Researcher: The target is a DUF6894 domain-containing protein from an unclassified Mesorhizobium, and the binder is a nanobody. What stands out on the target's surface is a glutamate in an exposed loop, with more acidic residues around it. These are the two chains, each numbered sequentially from its first residue.

Target sequence: MPTFHFHVDNGEFNPDDEGVDLPDLDAARQEAVRAAGEMINDSKRSFWEHMTPWIMNVTDDRNRLLFTLQFAAKVPSGEALYIPRERETKNPPAEASG

Starting nanobody sequence: QVQLQESGGGLVQAGGSLRLSCAASGSLSSFYRMGWYRQAPGKEREFVAAILLSGVTNYADSVKGRFTISRDNAKNTVYLQMNSLKPEDTAVYYCAVKRRDNPSEKYWGQGTQVTVSS

Modelled complex:
Amino acid sequence: MPTFHFHVDNGEFNPDDEGVDLPDLDAARQEAVRAAGEMINDSKRSFWEHMTPWIMNVTDDRNRLLFTLQFAAKVPSGEALYIPRERETKNPPAEASG
Amino acid sequence: QVQLQESGGGLVQAGGSLRLSCAASGSLSSFYRMGWYRQAPGKEREFVAAILLSGVTNYADSVKGRFTISRDNAKNTVYLQMNSLKPEDTAVYYCAVKRRDNPSEKYWGQGTQVTVSS
């Protein structure tokens, strides 16, 4: 089984020297999302206090970067209105074409 | 803080079995990675086995098929079942964990001696 390393940078670099043996890249992607979700949720410090992006870089045994997960917040510098996108219809009505 | 206490070590003849226990001071669900490591005299500490919160397990090649890591969340305890023991397995065995909320730190137990006689 290939080995994947899940390095975390949450304002402090947290290397994953040992890694985890998983069957393939799809398994690595799923484990990365699960682990990131748990770690972000359990943060001892408020994510908002630091506003530092949370980053996970996943590599193979040769330190080749396979993918990156990022969780970040942006606060508008001034007034910004949120305008929701319109919901797309799955099957346009036939009468709308007329 | 995390406190870990290993037990179950001892003297056993080659081919025998032992089960190591690692009791944690808190819930196992607070740990992302729980593992066993060992150190023989004059050697560096080496990885033996790990179990992730997801249930994924990893083993060193030298113990695959002979050792099994498991956990009992109700007892806040991690186990290492060691079968078909060899003299080369003689070492102090350490439990170690990484917390979900602080993955940069590894917390270690005090160790338990395993001695396998030929």

Which residue is that glutamate, and how does the starting nanobody meet it?

Modeller: It is the target's Glu18. The binder's Arg33, in CDR1, forms a salt bridge with it, as does Lys106 in CDR3, and the framework residue Tyr37 hydrogen-bonds to it. Nearby, binder Tyr32 lies on the target helix that carries Glu31, Arg34, Ala35, Glu38 and Met39, while binder Arg100 pairs with target Asp42. Structures and binding effects alike are computed here: they are a structural model's likely but unverified predictions, not measurements.

Researcher: Start with four substitutions made together: p.Tyr32Lys and p.Arg33Glu in CDR1, p.Leu53Arg in CDR2 and p.Arg99Glu in CDR3. Is the result predicted to be a better or a worse binder?

Modeller: A far worse binder, by prediction, so the parent sequence stays as it is. In the parent, Tyr32 hydrogen-bonds to target Glu31 and rests against Ala35 and Met39, Arg33 pairs with Glu18, Leu53 touches Glu38, and Arg99 has no steady contact. The model cannot place the variant reliably, so its new contacts are unknown. One plausible factor is that p.Arg33Glu sets a negative charge where a positive one met Glu18, but the four changes cannot be separated.

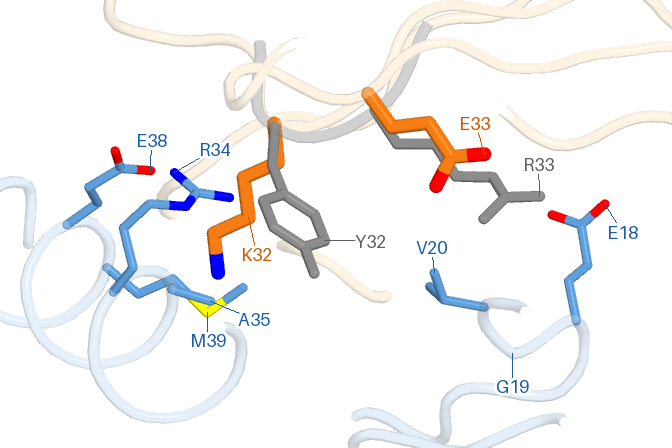
Close-up of p.Tyr32Lys and p.Arg33Glu laid onto the earlier design's pose, near target Glu18, Arg34, Glu38 and Met39, with old side chains gray, new ones orange and target residues blue. Only one of the repeated predictions is pictured each time, with dashes for its possible hydrogen bonds; the text goes by what most predictions agree on, which may be fewer bonds.

Researcher: Another group of four: p.Asn58Ser in CDR2, with p.Arg99Lys, p.Asp101Phe and p.Ser104Thr in CDR3. Pick the word for this variant's predicted binding: stronger or weaker?

Modeller: Weaker, and by a large predicted margin; the parent sequence is kept. There, Asn58 hydrogen-bonds to the backbone of target Asp21 and touches Val20, Asp101 lies against Asp42, and Ser104 hydrogen-bonds to Asn14 through both backbone and side chain. Arg99 again has no steady partner. The variant has no trustworthy placement, so the contacts cannot say which substitution does the damage.

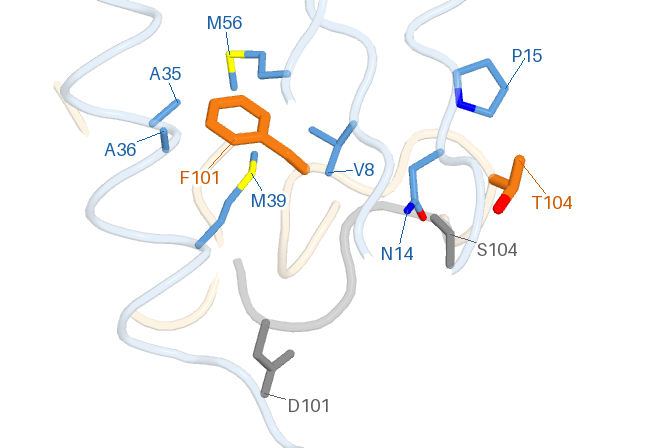
Close-up of p.Asp101Phe and p.Ser104Thr laid onto the earlier design's pose, near target Asn14, Pro15, Ala35 and Met39.

Researcher: Now a single substitution in CDR3, p.Arg100Lys. Up, down or flat for predicted binding?

Modeller: Up, the model predicts, and this variant becomes the parent sequence. Arg100 has a salt bridge with target Asp42 alone; Lys100 forms salt bridges with both Asp42 and Glu38. The likely reason is that the positive charge is kept and now serves two acids. Elsewhere, binder Lys98 gains a salt bridge with Glu18, and binder Pro103 gains contact with Val8.

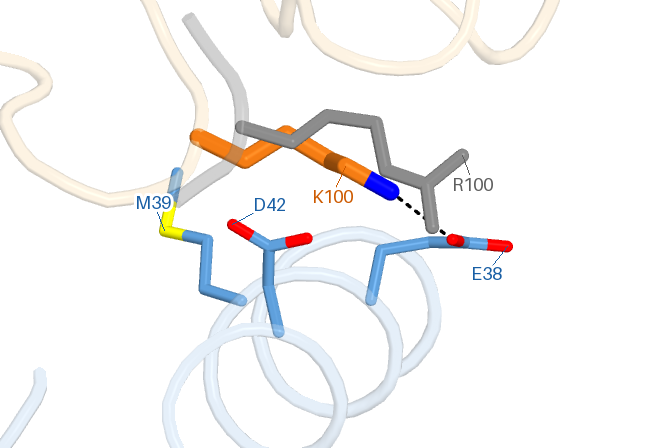
Close-up of p.Arg100Lys near target Glu38, Met39 and Asp42.

Researcher: On that parent, p.Asn58Lys in CDR2 adds a positive charge near target Asp21. How does predicted affinity change?

Modeller: Predicted affinity falls, and the substitution is not carried forward. Locally this looks surprising. Asn58 hydrogen-bonds to the backbone of Asp21, whereas Lys58 forms a salt bridge with Asp21, hydrogen-bonds to Thr3 and touches Gly19 and Val20. Farther off, though, Lys98 loses its salt bridge with Glu18 and Pro103 its contact with Val8, while Arg33 gains a salt bridge with Asp16. Those distant losses may outweigh the local gains, but the contacts do not settle it.

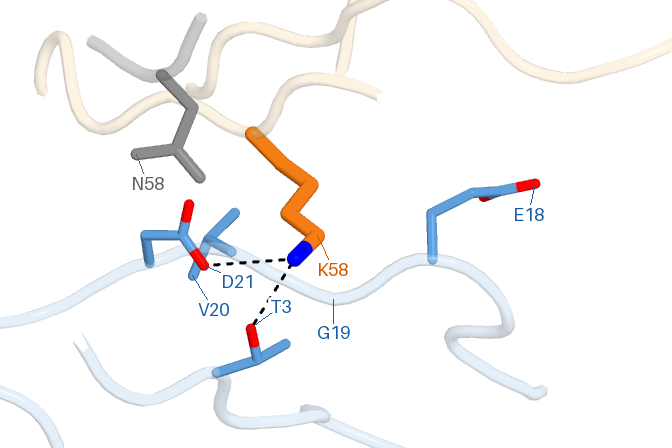
Close-up of p.Asn58Lys near target Thr3, Glu18, Gly19, Val20 and Asp21.

Researcher: Take p.Asn58Lys again, this time together with p.Leu53Ser and p.Val56Ala in CDR2 and p.Pro103Leu in CDR3. Is this variant a weaker or a stronger predicted partner for the target?

Modeller: Stronger, it appears from the prediction, and all four substitutions enter the parent sequence. Ser53 hydrogen-bonds to target Arg34 and Glu38, where Leu53 only touched Glu38. Ala56 nearly loses contact with Leu22. Lys58 makes the same contacts as in the single variant, and Leu103 keeps Pro103's neighbors: Val8, Asn14 and Met39. The binder's Thr57 also gains a backbone-to-backbone hydrogen bond with Asp21, although Lys98 again loses Glu18. Ser53's polar side chain may suit its charged neighbors better than leucine did, but the gain belongs to the group. Lysine 58 alone was predicted to hurt.

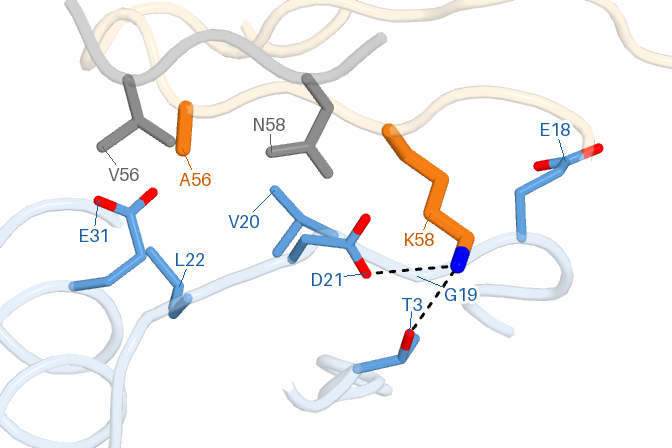
Close-up of p.Asn58Lys and p.Val56Ala near target Thr3, Glu18, Val20, Asp21 and Leu22.

Researcher: In CDR1, p.Arg33Lys swaps one positive side chain for another. Is that predicted to make a better or a worse binder?

Modeller: Neither; the prediction is comparable, and the parent sequence keeps Arg33. Both side chains form salt bridges with target Asp16 and Glu18, but lysine gives up arginine's hydrogen bond to the backbone of Gly19. Retaining the charge probably matters more here than that one hydrogen bond.

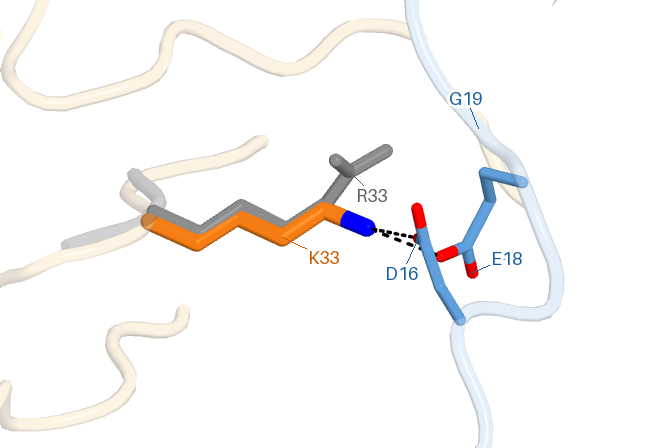
Close-up of p.Arg33Lys near target Asp16, Glu18 and Gly19.

Researcher: And p.Ser53Asp in CDR2, which puts a negative charge beside Arg34? Stronger or weaker predicted binding?

Modeller: Neither; about equal in the model, so Ser53 remains in the parent sequence. Ser53 hydrogen-bonds to target Arg34 and Glu38. Asp53 forms a salt bridge with Arg34 but also sits close to Glu31 and Glu38, which share its negative charge. Attraction and repulsion may roughly cancel.

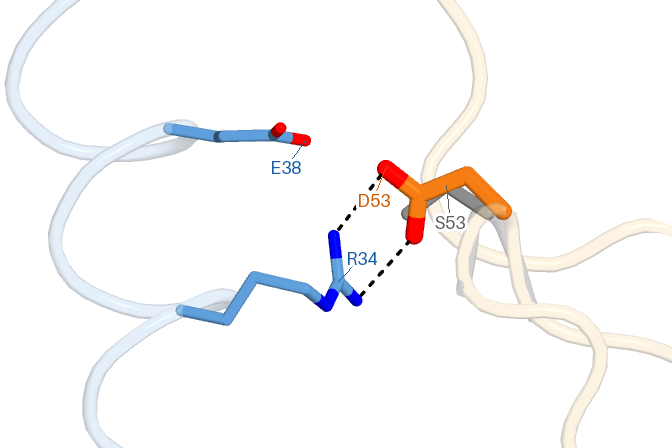
Close-up of p.Ser53Asp near target Arg34 and Glu38.

Researcher: Consider p.Ser104Lys in CDR3, where the target offers Glu12 and Asn14. Up, down or flat?

Modeller: Flat, as predicted, and Ser104 is kept. The backbone hydrogen bond from position 104 to Asn14 is present either way. Lys104 adds a salt bridge with Glu12, a sensible pairing of opposite charges, yet no predicted benefit follows. The contacts do not show why.

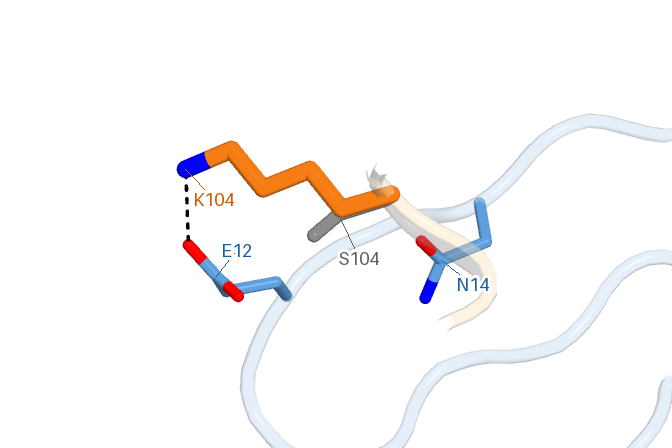
Close-up of p.Ser104Lys near target Glu12 and Asn14.

Researcher: What happens to predicted affinity with p.Thr57Val, at the end of CDR2 facing Asp21?

Modeller: Predicted affinity holds steady, and the parent sequence is unchanged. Thr57 meets target Asp21 through a hydrogen bond between the two backbones, and Val57 keeps it. Since that contact does not involve the side chain, exchanging a hydroxyl for a methyl group probably costs little.

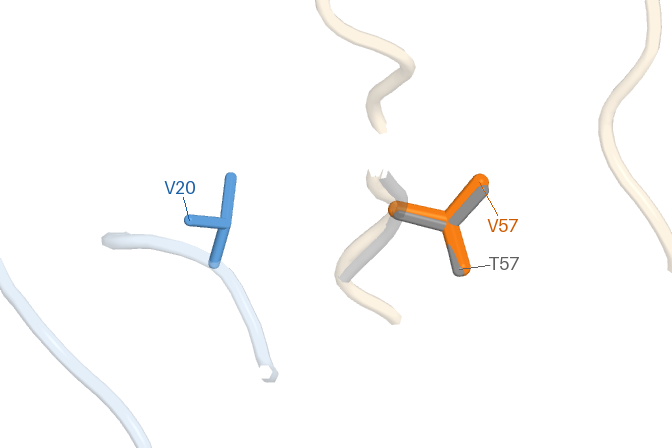
Close-up of p.Thr57Val near target Val20.

Researcher: Back to CDR1 with p.Tyr32Glu, an acidic side chain over a helix that has acids of its own. Is the variant a weaker or a stronger predicted partner?

Modeller: Stronger, it appears from the prediction, and Glu32 joins the parent sequence. Tyr32 rested against target Ala35 and Met39. Glu32 gives up that packing and forms a salt bridge with Arg34, despite lying close to the like-charged Glu31 and Glu38. The pairing with Arg34 probably outweighs both the repulsion and the lost aromatic contact.

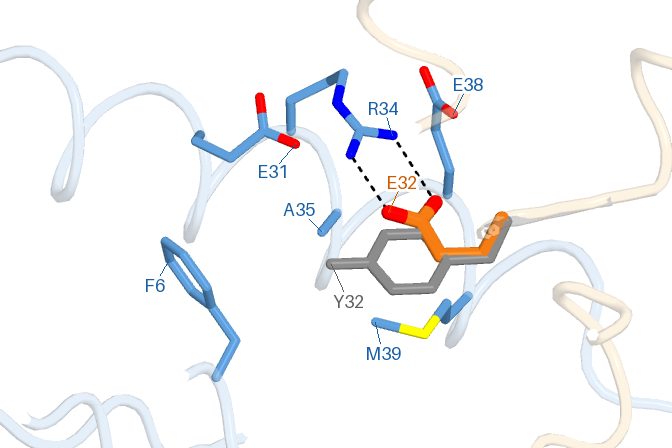
Close-up of p.Tyr32Glu near target Glu31, Arg34, Ala35, Glu38 and Met39.

Researcher: With Glu32 next door, does p.Arg33Lys now give a better or a worse predicted binder?

Modeller: Neither; it is again predicted to be comparable, and Arg33 stays. In this parent, Arg33 has a salt bridge with target Asp16 and a hydrogen bond to the backbone of Gly19. Lys33 drops the hydrogen bond but pairs with both Asp16 and Glu18. As before, either positive side chain seems able to serve this acidic loop.

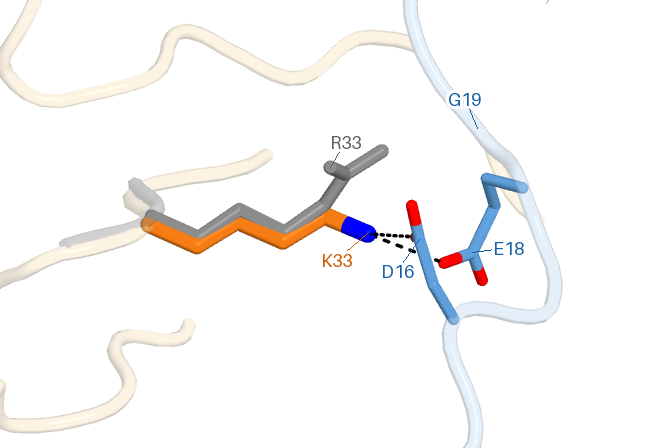
Close-up of p.Arg33Lys beside Glu32, near target Asp16, Glu18 and Gly19.

Researcher: Now p.Glu32Asp, which keeps the charge but shortens the side chain. Stronger or weaker predicted binding?

Modeller: Weaker, and the predicted drop is large; Glu32 is retained. Glu32 holds its salt bridge with target Arg34, while Asp32 loses it and touches Met39 instead. Binder Leu52 picks up a contact with Glu31. The shorter side chain probably cannot keep hold of Arg34, which suggests that length matters here as well as charge.

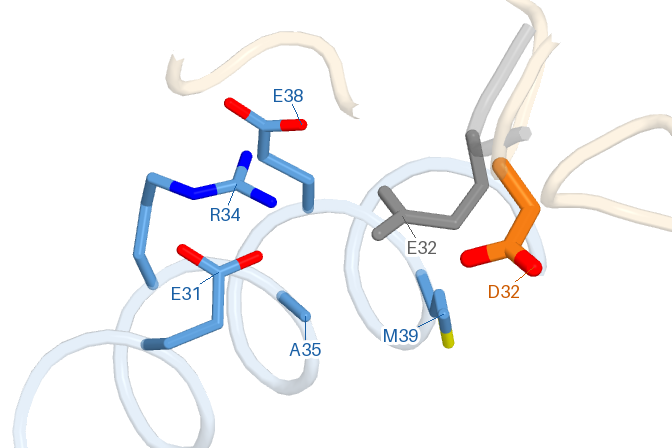
Close-up of p.Glu32Asp near target Glu31, Arg34, Ala35, Glu38 and Met39.

Researcher: In CDR3, p.Asp101Leu replaces an acid with a greasy side chain. Up, down or flat?

Modeller: Down, and far down, in the prediction; Asp101 stays in the parent sequence. Asp101 lies against target Asp42, Ser43 and Lys44. Leu101 leaves all three for Met39, and binder Leu103 loses its own contact with Met39. A likely reason is that a nonpolar side chain suits this polar, charged patch poorly.

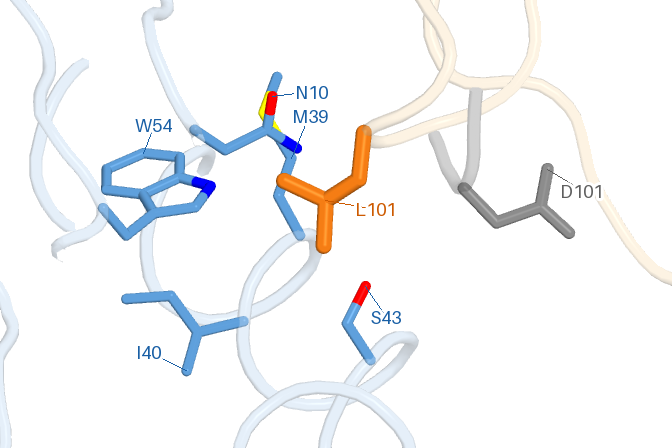
Close-up of p.Asp101Leu, with the old binder laid onto the new pose, near target Asn10, Met39, Ile40, Ser43 and Trp54.

Researcher: How does predicted affinity respond to p.Leu52Met, in CDR2 against Val20?

Modeller: Predicted affinity holds steady, and Leu52 is kept. Both side chains rest against target Val20, as might be expected of two flexible, nonpolar residues of similar size. Around them, Asp101 gains a salt bridge with Lys44 while Lys58 loses its contact with Val20.

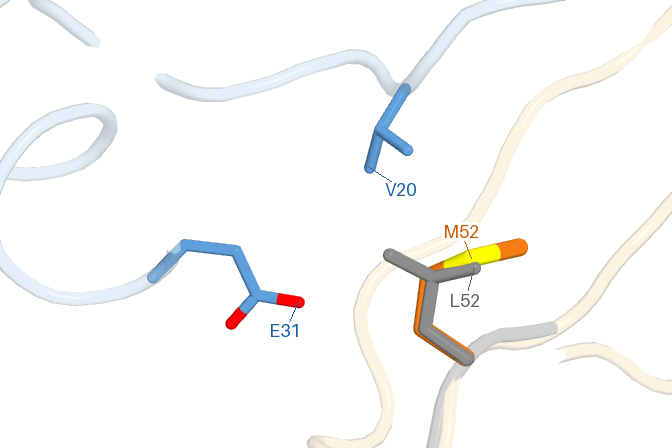
Close-up of p.Leu52Met near target Val20 and Glu31.

Researcher: And p.Asn102Asp in CDR3: a weaker or a stronger predicted partner?

Modeller: Apparently neither, by prediction, so Asn102 remains. Neither side chain has a steady target contact, which probably explains the small effect. The neighboring Asp101 gains a backbone-to-backbone hydrogen bond with target Lys44, without a predicted benefit.

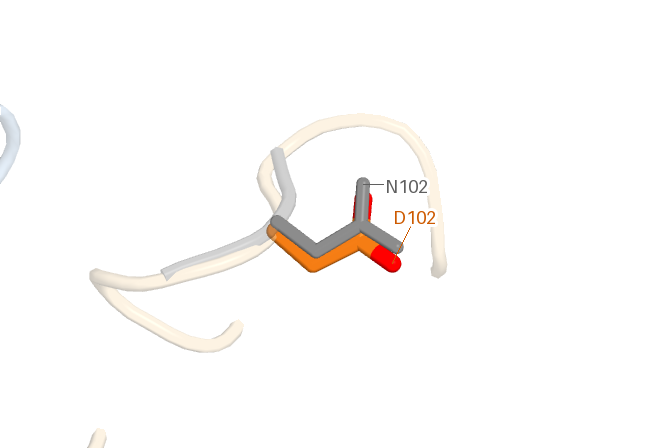
Close-up of p.Asn102Asp, with no target residue close enough to be drawn.

Researcher: Next to it, p.Leu103Ile changes only the branching of the side chain. A better or a worse predicted binder?

Modeller: Neither; the two are predicted to be comparable, and Leu103 stays. Both residues touch target Val8, Asn14 and Met39. They are equal in size and equally nonpolar, so this pocket probably accepts either shape.

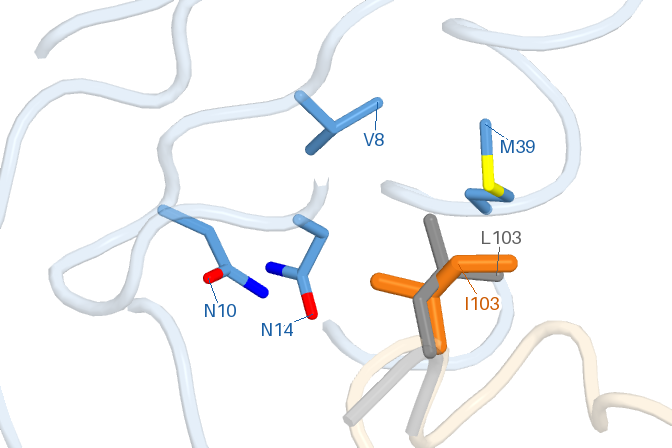
Close-up of p.Leu103Ile near target Val8, Asn10, Asn14 and Met39.

Researcher: Then p.Leu103Gly, which removes the side chain altogether. Stronger or weaker predicted binding?

Modeller: Weaker, the model predicts, and Leu103 is retained. Gly103 loses target Val8 and Met39 and keeps only a marginal contact with Asn14. The missing nonpolar bulk is the likely reason.

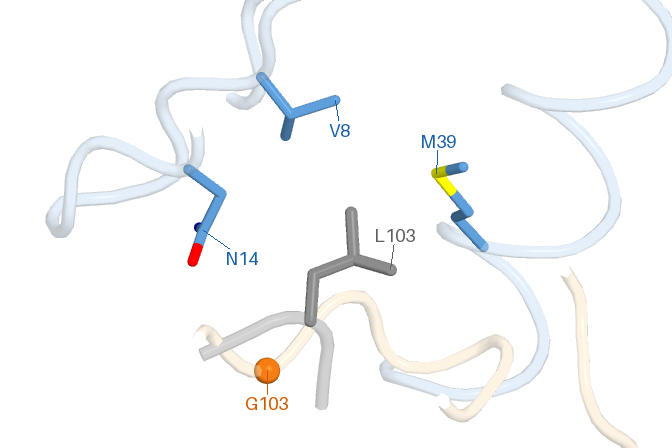
Close-up of p.Leu103Gly near target Val8, Asn14 and Met39.

Researcher: Which sequence is the overall best, then?

Modeller: The parent sequence that took up p.Tyr32Glu. Relative to the start it also carries p.Leu53Ser, p.Val56Ala, p.Asn58Lys, p.Arg100Lys and p.Pro103Leu, and it is predicted to bind far better than the starting nanobody.

Best nanobody sequence: QVQLQESGGGLVQAGGSLRLSCAASGSLSSFERMGWYRQAPGKEREFVAAILSSGATKYADSVKGRFTISRDNAKNTVYLQMNSLKPEDTAVYYCAVKRKDNLSEKYWGQGTQVTVSS

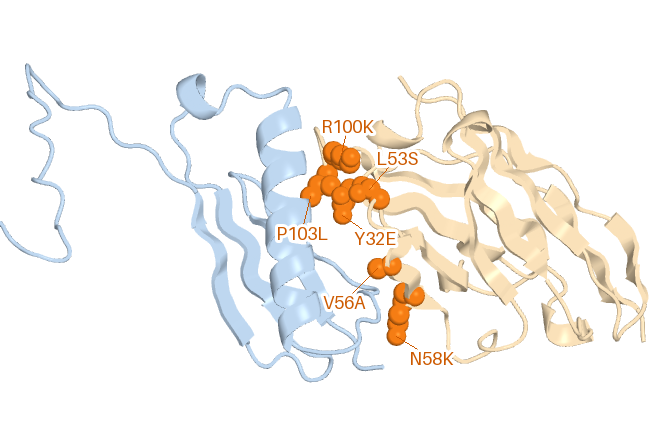
The whole final complex, with the target pale blue, the nanobody pale orange and the side chains that differ from the start shown as orange spheres.

Researcher: What does this target want from a binder?

Modeller: The predictions favor matching charges closely around a few nonpolar contacts. At binder position 32, they favor a glutamate long enough to pair with target Arg34; aspartate is predicted to be much worse, and tyrosine less good. Position 33 wants a positive charge for Asp16 and Glu18, with arginine and lysine about equal. Position 100 favors lysine over arginine, facing Glu38 and Asp42.

Nonpolar side chains belong at position 52, against Val20, where leucine and methionine are about equal, and at position 103, against Val8 and Met39, where leucine and isoleucine are about equal and glycine is predicted to be worse. Position 101 should keep its aspartate beside Asp42, Ser43 and Lys44, since leucine there is predicted to be far worse.

Some positions are forgiving: serine or aspartate at 53, threonine or valine at 57, asparagine or aspartate at 102, and serine or lysine at 104 are predicted to be about equal. Lysine 58 needs caution, because it was predicted to hurt alone and to help only in company. The things to avoid are a shortened acid at 32, a greasy residue at 101 and an empty space at 103. Reversing the charge at 33 is also suspect, though it was tried only alongside other changes.